The starting design is an antibody Fv set against a BED-type domain-containing protein from Sulfodiicoccus acidiphilus.

Target: MGSGIETMVEKLVVPTVKVACGFKVEDNELIALVGFAMAPTSREVLTKVSFWLFKINGSVLKCGICDRGPLTRKGLFLHLTRVHREEVKALVRDELTRELKKVAHAGKADLL

Starting design: VH: EVQLVQSGAEVKKPGESLKISCKASGYDFTDYSPGWVRQMPGKGLEWMGIILLRISFTRYSPSFQGQVTISADKSISTAYLQWSSLKASDTAMYYCARTYLSGTEFEYWGQGTLVTVSS VL: DIQMTQSPSSLSASVGDRVTITCQASQDIGKNLNWYQQKPGKAPKLLIYDAKYLDTGVPSRFSGSGSGTDFTLTISSLQPEDIATYYCQQMNQQPLFTFGQGTKVEIK

Folding the sequences together gives this model.
Amino acid sequence: MGSGIETMVEKLVVPTVKVACGFKVEDNELIALVGFAMAPTSREVLTKVSFWLFKINGSVLKCGICDRGPLTRKGLFLHLTRVHREEVKALVRDELTRELKKVAHAGKADLL
Amino acid sequence: EVQLVQSGAEVKKPGESLKISCKASGYDFTDYSPGWVRQMPGKGLEWMGIILLRISFTRYSPSFQGQVTISADKSISTAYLQWSSLKASDTAMYYCARTYLSGTEFEYWGQGTLVTVSS
Amino acid sequence: DIQMTQSPSSLSASVGDRVTITCQASQDIGKNLNWYQQKPGKAPKLLIYDAKYLDTGVPSRFSGSGSGTDFTLTISSLQPEDIATYYCQQMNQQPLFTFGQGTKVEIK
């Protein structure tokens, strides 16, 4: 079985790619996926990682990892999820770890 | 302890090539992302680009895309910045710095490499 | 492209003074703003990440606040070793890692 963090990483891949492609990820969708407590942290992960995943030059959309393009939003989604899934997971894992450290430092609420 | 040690100052003429280095120690080189920052004399900081070593991905600032090459040699924990043809406007201090793989902040910085390009 | 504008461009203050530096982004960057200190002749050093979190070893007299487009770095009681140029930096809009122009802080 995966670790708790790896389970979350897997859940966040598709939402992260959605944001990178300009598709909306609603708060209710995110809450259903990761729970109410983790939704704000997860939103930060989606936002920060998504900027690595695309480039825009004028109206031309390209993959931010390998520069493949021009792509449609749906084309970029399929490309990132098929070709770059492991790169996306690595970026999500790294950012999630960092965001969890911020929550631990900022909160005065104890965790049981 | 984490250290980033850059190669020494360079005096070059326009049209010459140059490759400067940043040797890392005190951490697992491939777990982090070395990047390069330019500071022109009396000016601020400009991000040039970054290499995400674990996923073999290089991202350039639009201003530097096609102007420089960023690379690394994992076997000696060294990042590089290289020009094929220097211009006088490349005269600046060049810093290497590192961040997390997907991070947004430069936690550790090298001492800088001064590059002077003049006729 | 996003632009980052710092104010003031320079200032002088006395030891013990409260110093406030602002950074304005031309587009909403959420809280993805970092602050760096560069002492004369030295490499930059990270002070604050994600608007408000102090990097390890940074004195508690430094604090950061803000979100969206307006951000503030505060030194609650200026010390002689705080003579430096301070830079804000964003990572939430293209181009990535955009720096402000810097704010030079001197002691009277």
């Amino acid at each position: 079985m995966g670790s708790g963090i790896e389970t979350m990483v897997e859940k966040l891949v598709v939402p992260t790619v959605k944001v990178a492609c300009g598709f909306k990820v609603e708060d209710n969708e995110l809450i259903a996926l990761v729970g109410f407590a983790m939704a704000p942290t997860s939103r930060e992960v989606l936002t920060k990682v998504s900027f690595w995943l695309f480039k825009i030059n004028g109206s031309v959309l390209k993959c931010g990892i390998c520069d493949r393009g021009p792509l449609t939003r749906k084309g970029l989604f399929l490309h990132l999820t098929r070709v770059h899934r492991e790169e996306v997971k690595a970026l999500v894992r790294d950012e999630l770890t960092r965001e969890l450290k911020k929550v631990a430092h900022a909160g005065k609420a104890d965790l049981l | 302890e984490v250290q980033l040690v850059q190669s020494g100052a360079e005096v070059k003429k326009p049209g010459e090539s140059l490759k400067i280095s940043c040797k890392a120690s005190g951490y697992d080189f491939t777990d982090y992302s070395p990047g390069w920052v330019r500071q022109m004399p009396g000016k601020g900081l400009e991000w040039m680009g970054i290499i995400l070593l674990r996923i073999s991905f290089t991202r350039y600032s639009p201003s530097f895309q096609g102007q420089v090459t960023i690379s690394a040699d994992k076997s000696i924990s060294t990042a590089y910045l290289q020009w094929s043809s220097l211009k006088a406007s490349d005269t600046a201090m060049y810093y290497c710095a590192r961040t997390y793989l997907s991070g947004t902040e430069f936690e550790y910085w090298g001492q800088g490499t001064l590059v002077t390009v003049s006729s | 492209d996003i632009q980052m504008t710092q104010s003031p461009s320079s200032l002088s203050a006395s030891v013990g003074d409260r110093v406030t530096i602002t950074c304005q982004a031309s587009q909403d960057i959420g809280k993805n703003l970092n602050w760096y200190q560069q002492k004369p002749g030295k490499a930059p050093k990270l002070l604050i990440y994600d608007a408000k979190y102090l990097d390890t070893g940074v004195p508690s007299r430094f604090s950061g606040s803000g979100s969206g487009t307006d951000f503030t770095l505060t030194i609650s009681s200026l010390q002689p070793e705080d003579i430096a140029t301070y830079y804000c930096q964003q990572m939430n809009q293209q181009p990535l890692f955009t720096f402000g122009q810097g704010t030079k802080v001197e002691i009277k």

HC and LC denote the antibody's heavy and light chains, each numbered sequentially. HC CDR-H2 and LC CDR-L3 gather around target F51 and W52. CDR-H3 lies along the target helix carrying L91, D94, E95 and R98, while CDR-L2 reaches target K48 and K102. Every structure and outcome here is computed, with nothing measured in a laboratory. Each mutant is compared with the reference, the best design so far.

LC Y49, a framework residue, rests on target K102, D50 pairs with target K48 and K102, and Q94 hydrogen-bonds to the target's F51 backbone. Would a mutant with LC Y to Q at position 49, D to Y at 50 and Q to L at 94 bind less well?

Prediction: Yes, far less well. No reliable pose emerges. Losing charge pairs and a hydrogen bond may matter, but the substitutions cannot be judged separately.

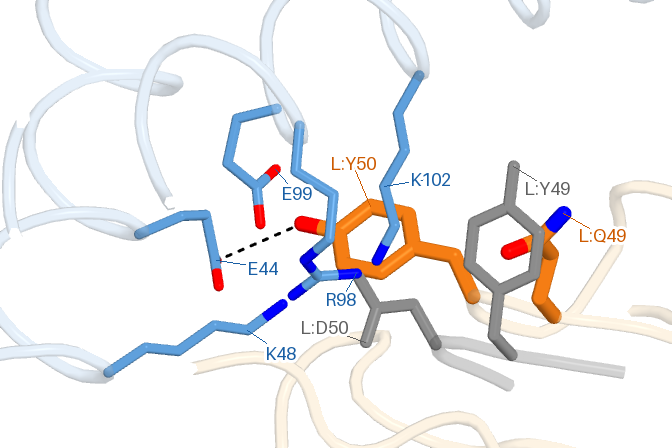
LC Y49Q and D50Y near target K48, E99 and K102, with old side chains gray, new ones orange and target residues blue. Dashes in these pictures mark polar contacts in a single prediction; the text goes by what most predictions agree on, which may be fewer bonds.

HC I50 in CDR-H2 lies against target W52. Tighter or looser binding after I to Y at position 50?

Prediction: Much looser. The antibody finds no convincing placement, perhaps because tyrosine is too bulky for the space beside the tryptophan.

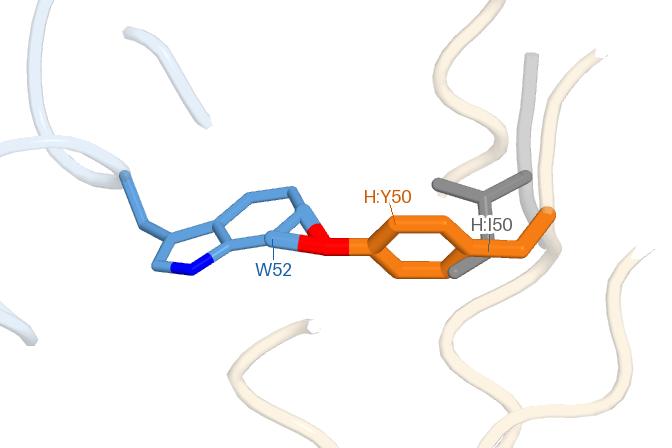
HC I50Y beside target W52.

HC E105 in CDR-H3 forms a salt bridge with target R98. Is E to L at position 105 likely to make the antibody stickier?

Prediction: No, likely less sticky. Leucine keeps no consistent contact, and HC R59 and S102 each lose an interaction. The missing charge pair is the probable cause.

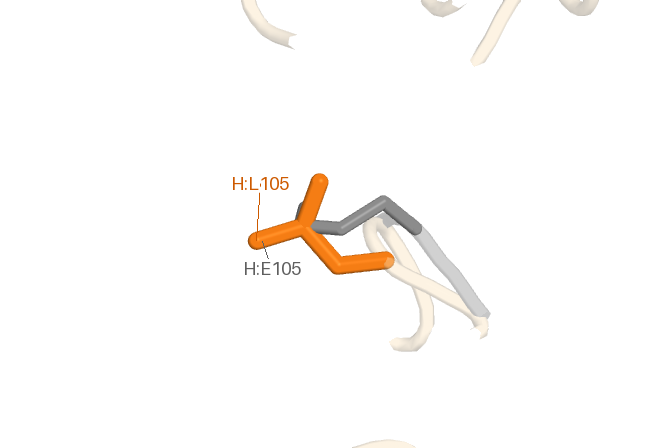
HC E105L, with the old binder overlaid on the new pose and no target residue near enough to draw.

HC L101 in CDR-H3 touches target D94. In CDR-L2, LC D50 pairs with target lysines and Y53 touches target A106. Would HC L to F at position 101, with LC D to R at 50 and Y to F at 53, weaken binding?

Prediction: Yes. HC F101 extends to target A90 and L91, while LC F53 only grazes target D110. LC R50 pairs with target E44 but sits near K48, so repulsion may contribute.

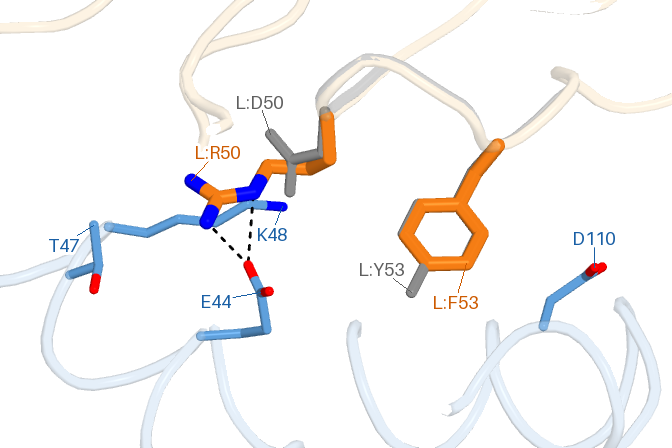
LC D50R and Y53F near target E44, K48 and D110, with the old binder overlaid on the new pose.

HC R59 in CDR-H2 hydrogen-bonds to the backbone of target W52 and F54, and leans on W52 and the like-charged K55. Tighter or looser after R to N at position 59?

Prediction: Far looser, with no dependable pose. Asparagine is probably too short to replace arginine's backbone bonds and packing.

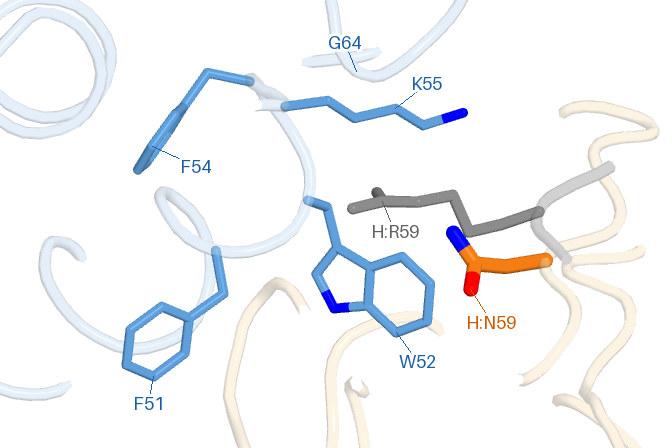
HC R59N near target F51, W52, F54 and K55.

LC D50 bridges target K48 and K102, close to the acidic E99. Is D to W at position 50, on its own, likely to make the antibody stickier?

Prediction: No, likely less sticky. Tryptophan finds no lasting partner, the pose moves and LC Q94 loses its backbone bond. All the replacements so far remove a negative charge that seems to suit these lysines.

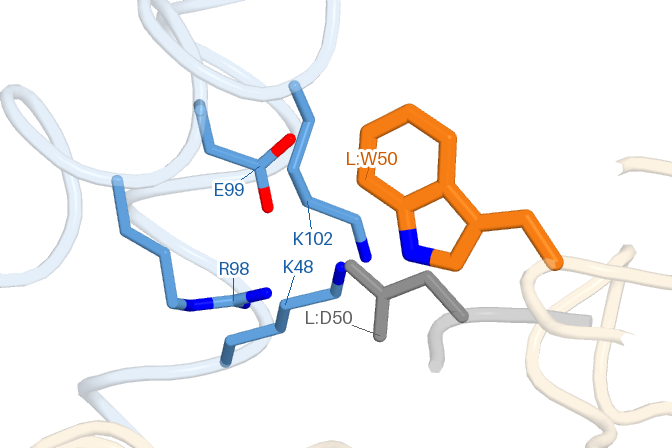
LC D50W near target K48, R98, E99 and K102.

HC S102 touches target L91 and hydrogen-bonds to the backbone of L91 and E95. HC G103 skims target W52, and LC Q94 bonds to the target's F51 backbone. Would HC S to Y at position 102 and G to Y at 103, with LC Q to K at 94, weaken binding?

Prediction: Yes, greatly. No credible pose remains. Large rings may crowd this close-fitting part of CDR-H3, though the LC substitution could also be responsible.

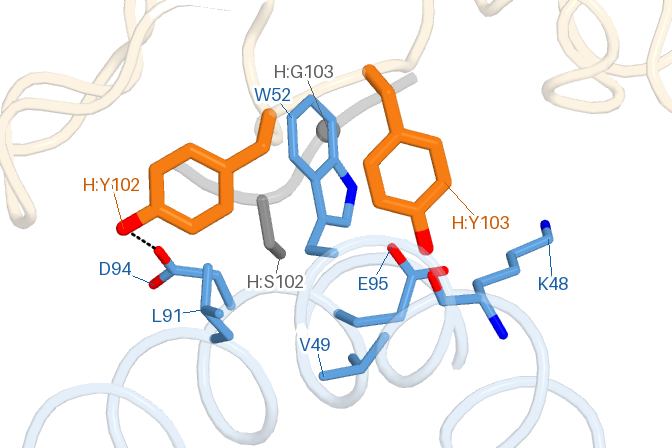
HC S102Y and G103Y near target W52, L91, D94 and E95.

LC M91 in CDR-L3 sits against target W52. Tighter or looser after M to H at position 91?

Prediction: Tighter, and this mutant becomes the reference. Histidine hydrogen-bonds to target K48, and LC P95 now meets W52, although LC D50 loses its K48 salt bridge. A ring nitrogen that can accept a hydrogen bond plausibly suits the lysine better than methionine does.

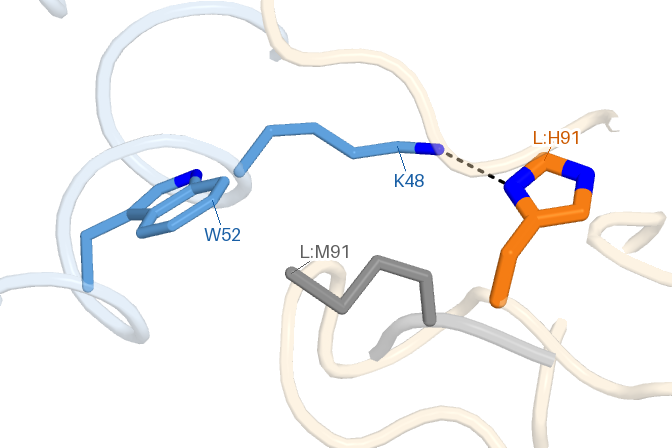
LC M91H with target K48 and W52.

HC R54 in CDR-H2 pairs with target D94, near R93. LC N32 in CDR-L1 hydrogen-bonds to target K48, and LC P95 touches target W52. Is HC R to E at position 54, with LC N to F at 32 and P to D at 95, likely to make the antibody stickier?

Prediction: No, likely less sticky. LC F32 covers target T47, K48 and F51, but HC E54 and LC D95 hardly reach the target, and LC H91 loses its K48 bond. Lost polar contacts may outweigh the new packing and salt bridges gained elsewhere.

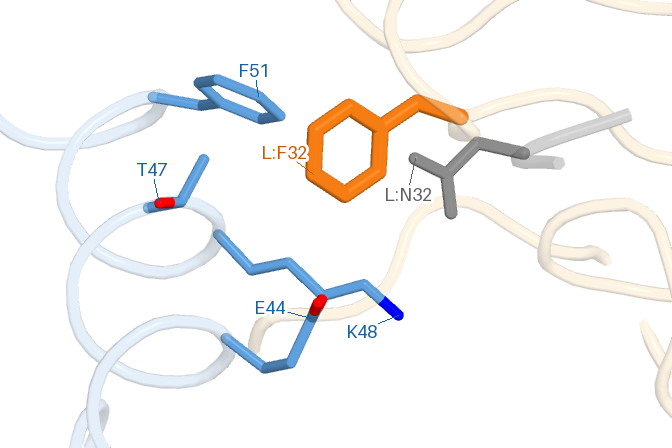
LC N32F near target E44, T47, K48 and F51.

HC I55 in CDR-H2 rests on target E87 and A90. Would I to F at position 55 weaken binding?

Prediction: Yes. Phenylalanine touches the same residues, while HC R59 loses its bond to the target's F54 backbone. The larger ring may nudge the loop without gaining anything.

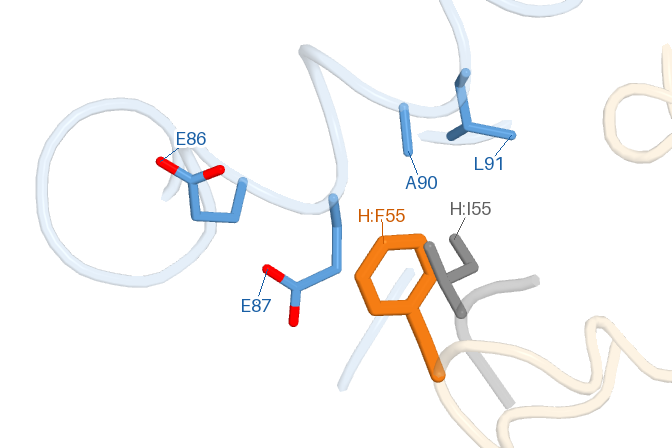
HC I55F near target E87, A90 and L91.

In CDR-H2, HC F57 contacts target W52 and I65, while T58 has no regular partner. LC P95 touches target W52. Tighter or looser after HC F to I at position 57 and T to K at 58, with LC P to D at 95?

Prediction: Tighter, and all three substitutions enter the reference. HC I57 keeps target I65, HC K58 remains unengaged and LC D95 just brushes target W52. HC T104 gains W52, and target K48 trades LC H91 for D50. These contacts do not clearly explain the gain, and no substitution can claim it alone.

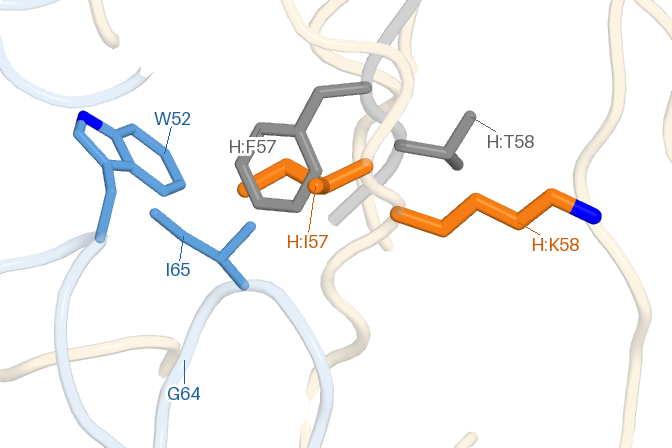
HC F57I and T58K near target W52, G64 and I65.

HC L101 now lies against target D94, T97 and R98. Is L to R at position 101 likely to make the antibody stickier?

Prediction: No, likely less sticky. Arginine keeps those contacts and adds a salt bridge to D94, but HC S102 loses its D94 bond and HC T104 leaves target W52. A longer side chain may unsettle its neighbours.

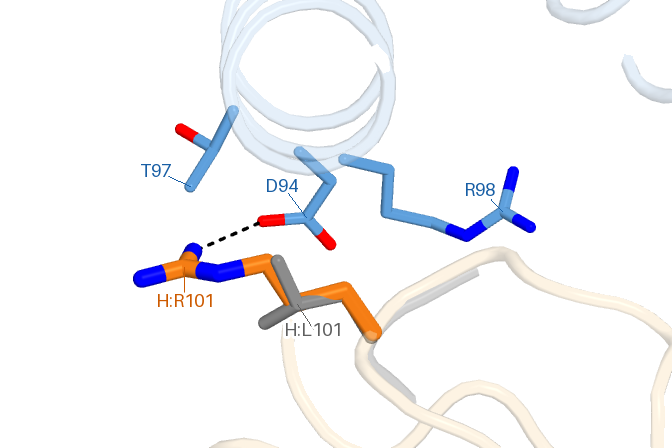
HC L101R with target D94, T97 and R98.

HC I50 contacts target W52, LC K52 in CDR-L2 has no consistent partner, and LC N92 grazes target F51. Would HC I to Y at position 50, with LC K to D at 52 and N to F at 92, weaken binding?

Prediction: Yes, by a wide margin. HC Y50 still meets target W52, but the pose moves and HC R59 loses its bonds to the target's W52 and F54 backbone. The new LC residues scarcely engage. Tyrosine is the likely suspect, since it was also costly alone.

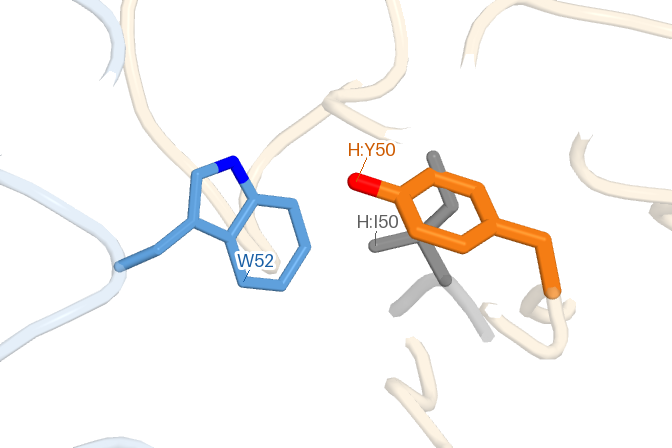
HC I50Y against target W52.

HC Y100 in CDR-H3 leans on target R98. Tighter or looser after Y to R at position 100?

Prediction: Tighter, making this the new reference. Arginine keeps the R98 contact and forms salt bridges with target D94 and E95, while HC L101 settles against target A90 and L91. Pairing with the acids apparently outweighs both the like charge of R98 and the loss of HC R54's bridge to D94.

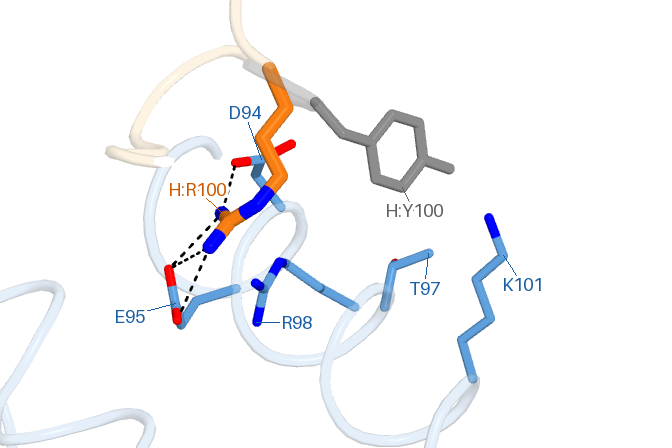
HC Y100R with target D94, E95 and R98.

HC L101 now touches target A90, L91 and D94. Is L to F at position 101, on its own, likely to make the antibody stickier?

Prediction: No, likely less sticky. Phenylalanine loses A90, and HC R100, S102 and E105 each give up some packing. As with arginine, a side chain larger than leucine seems to disturb the loop.

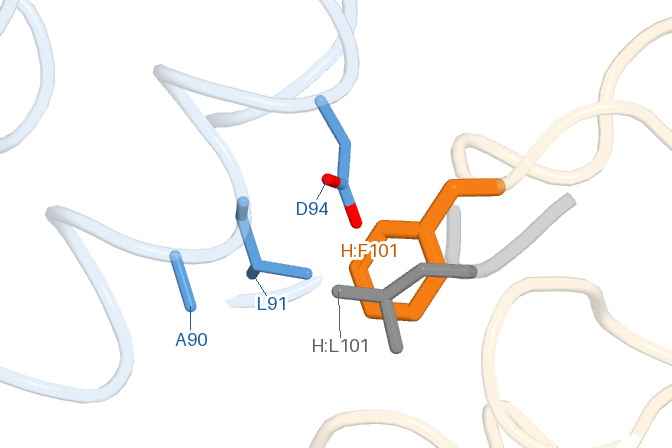
HC L101F with target A90, L91 and D94.

HC I55 contacts target E87 and L91, HC R100 pairs with target D94 and E95, and LC N32 skims target E44 and K48. Would HC I to F at position 55 and R to T at 100, with LC N to Y at 32, weaken binding?

Prediction: Yes, severely. HC F55 adds target A90 and LC Y32 hydrogen-bonds to target E44, but HC T100 offers a hydrogen bond to D94 in place of the salt bridges. That exchange probably compounds the cost seen with F55 alone.

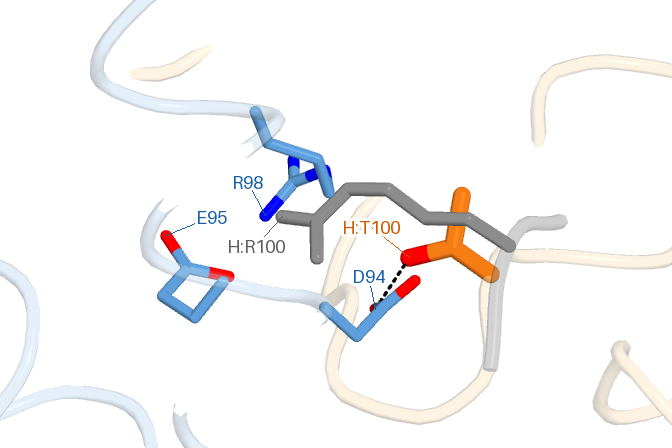
HC R100T with target D94, E95 and R98.

The best design overall carries HC F57I, T58K and Y100R with LC M91H and P95D. It has a confidently modelled interface and is predicted to bind far better than the start.

Final design: VH: EVQLVQSGAEVKKPGESLKISCKASGYDFTDYSPGWVRQMPGKGLEWMGIILLRISIKRYSPSFQGQVTISADKSISTAYLQWSSLKASDTAMYYCARTRLSGTEFEYWGQGTLVTVSS VL: DIQMTQSPSSLSASVGDRVTITCQASQDIGKNLNWYQQKPGKAPKLLIYDAKYLDTGVPSRFSGSGSGTDFTLTISSLQPEDIATYYCQQHNQQDLFTFGQGTKVEIK

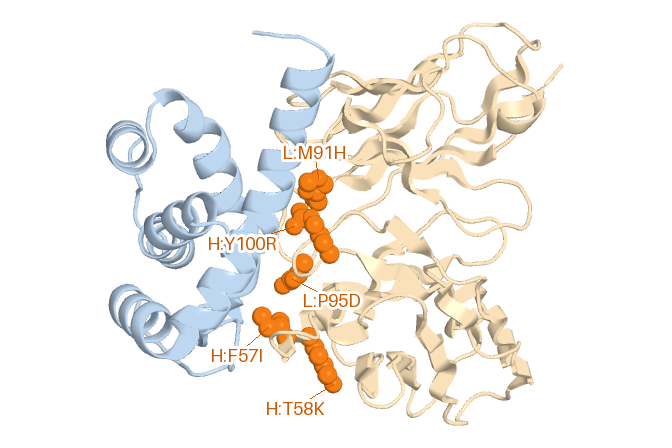
The final complex, target pale blue and antibody pale orange, with side chains that differ from the start as orange spheres.

The predictions favor a close fit around target W52, with isoleucine at HC 50 and arginine at HC 59 reaching the neighbouring target backbone. On the helix carrying target A90 and L91, they favor medium-sized aliphatic residues, isoleucine at HC 55 and leucine at HC 101. Charged sites prefer matching partners: arginine at HC 100 for target D94 and E95, glutamate at HC 105 for R98, aspartate at LC 50 for R98 and K102, and hydrogen-bonding histidine at LC 91 for K48.

Small residues at HC 102 and 103 and glutamine at LC 94 look worth keeping, though they were changed only in combinations. The predictions argue against aromatic rings at HC 50, 55 and 101, against removing the charges at HC 59, HC 105 or LC 50, and against gaining a contact at the expense of those around it.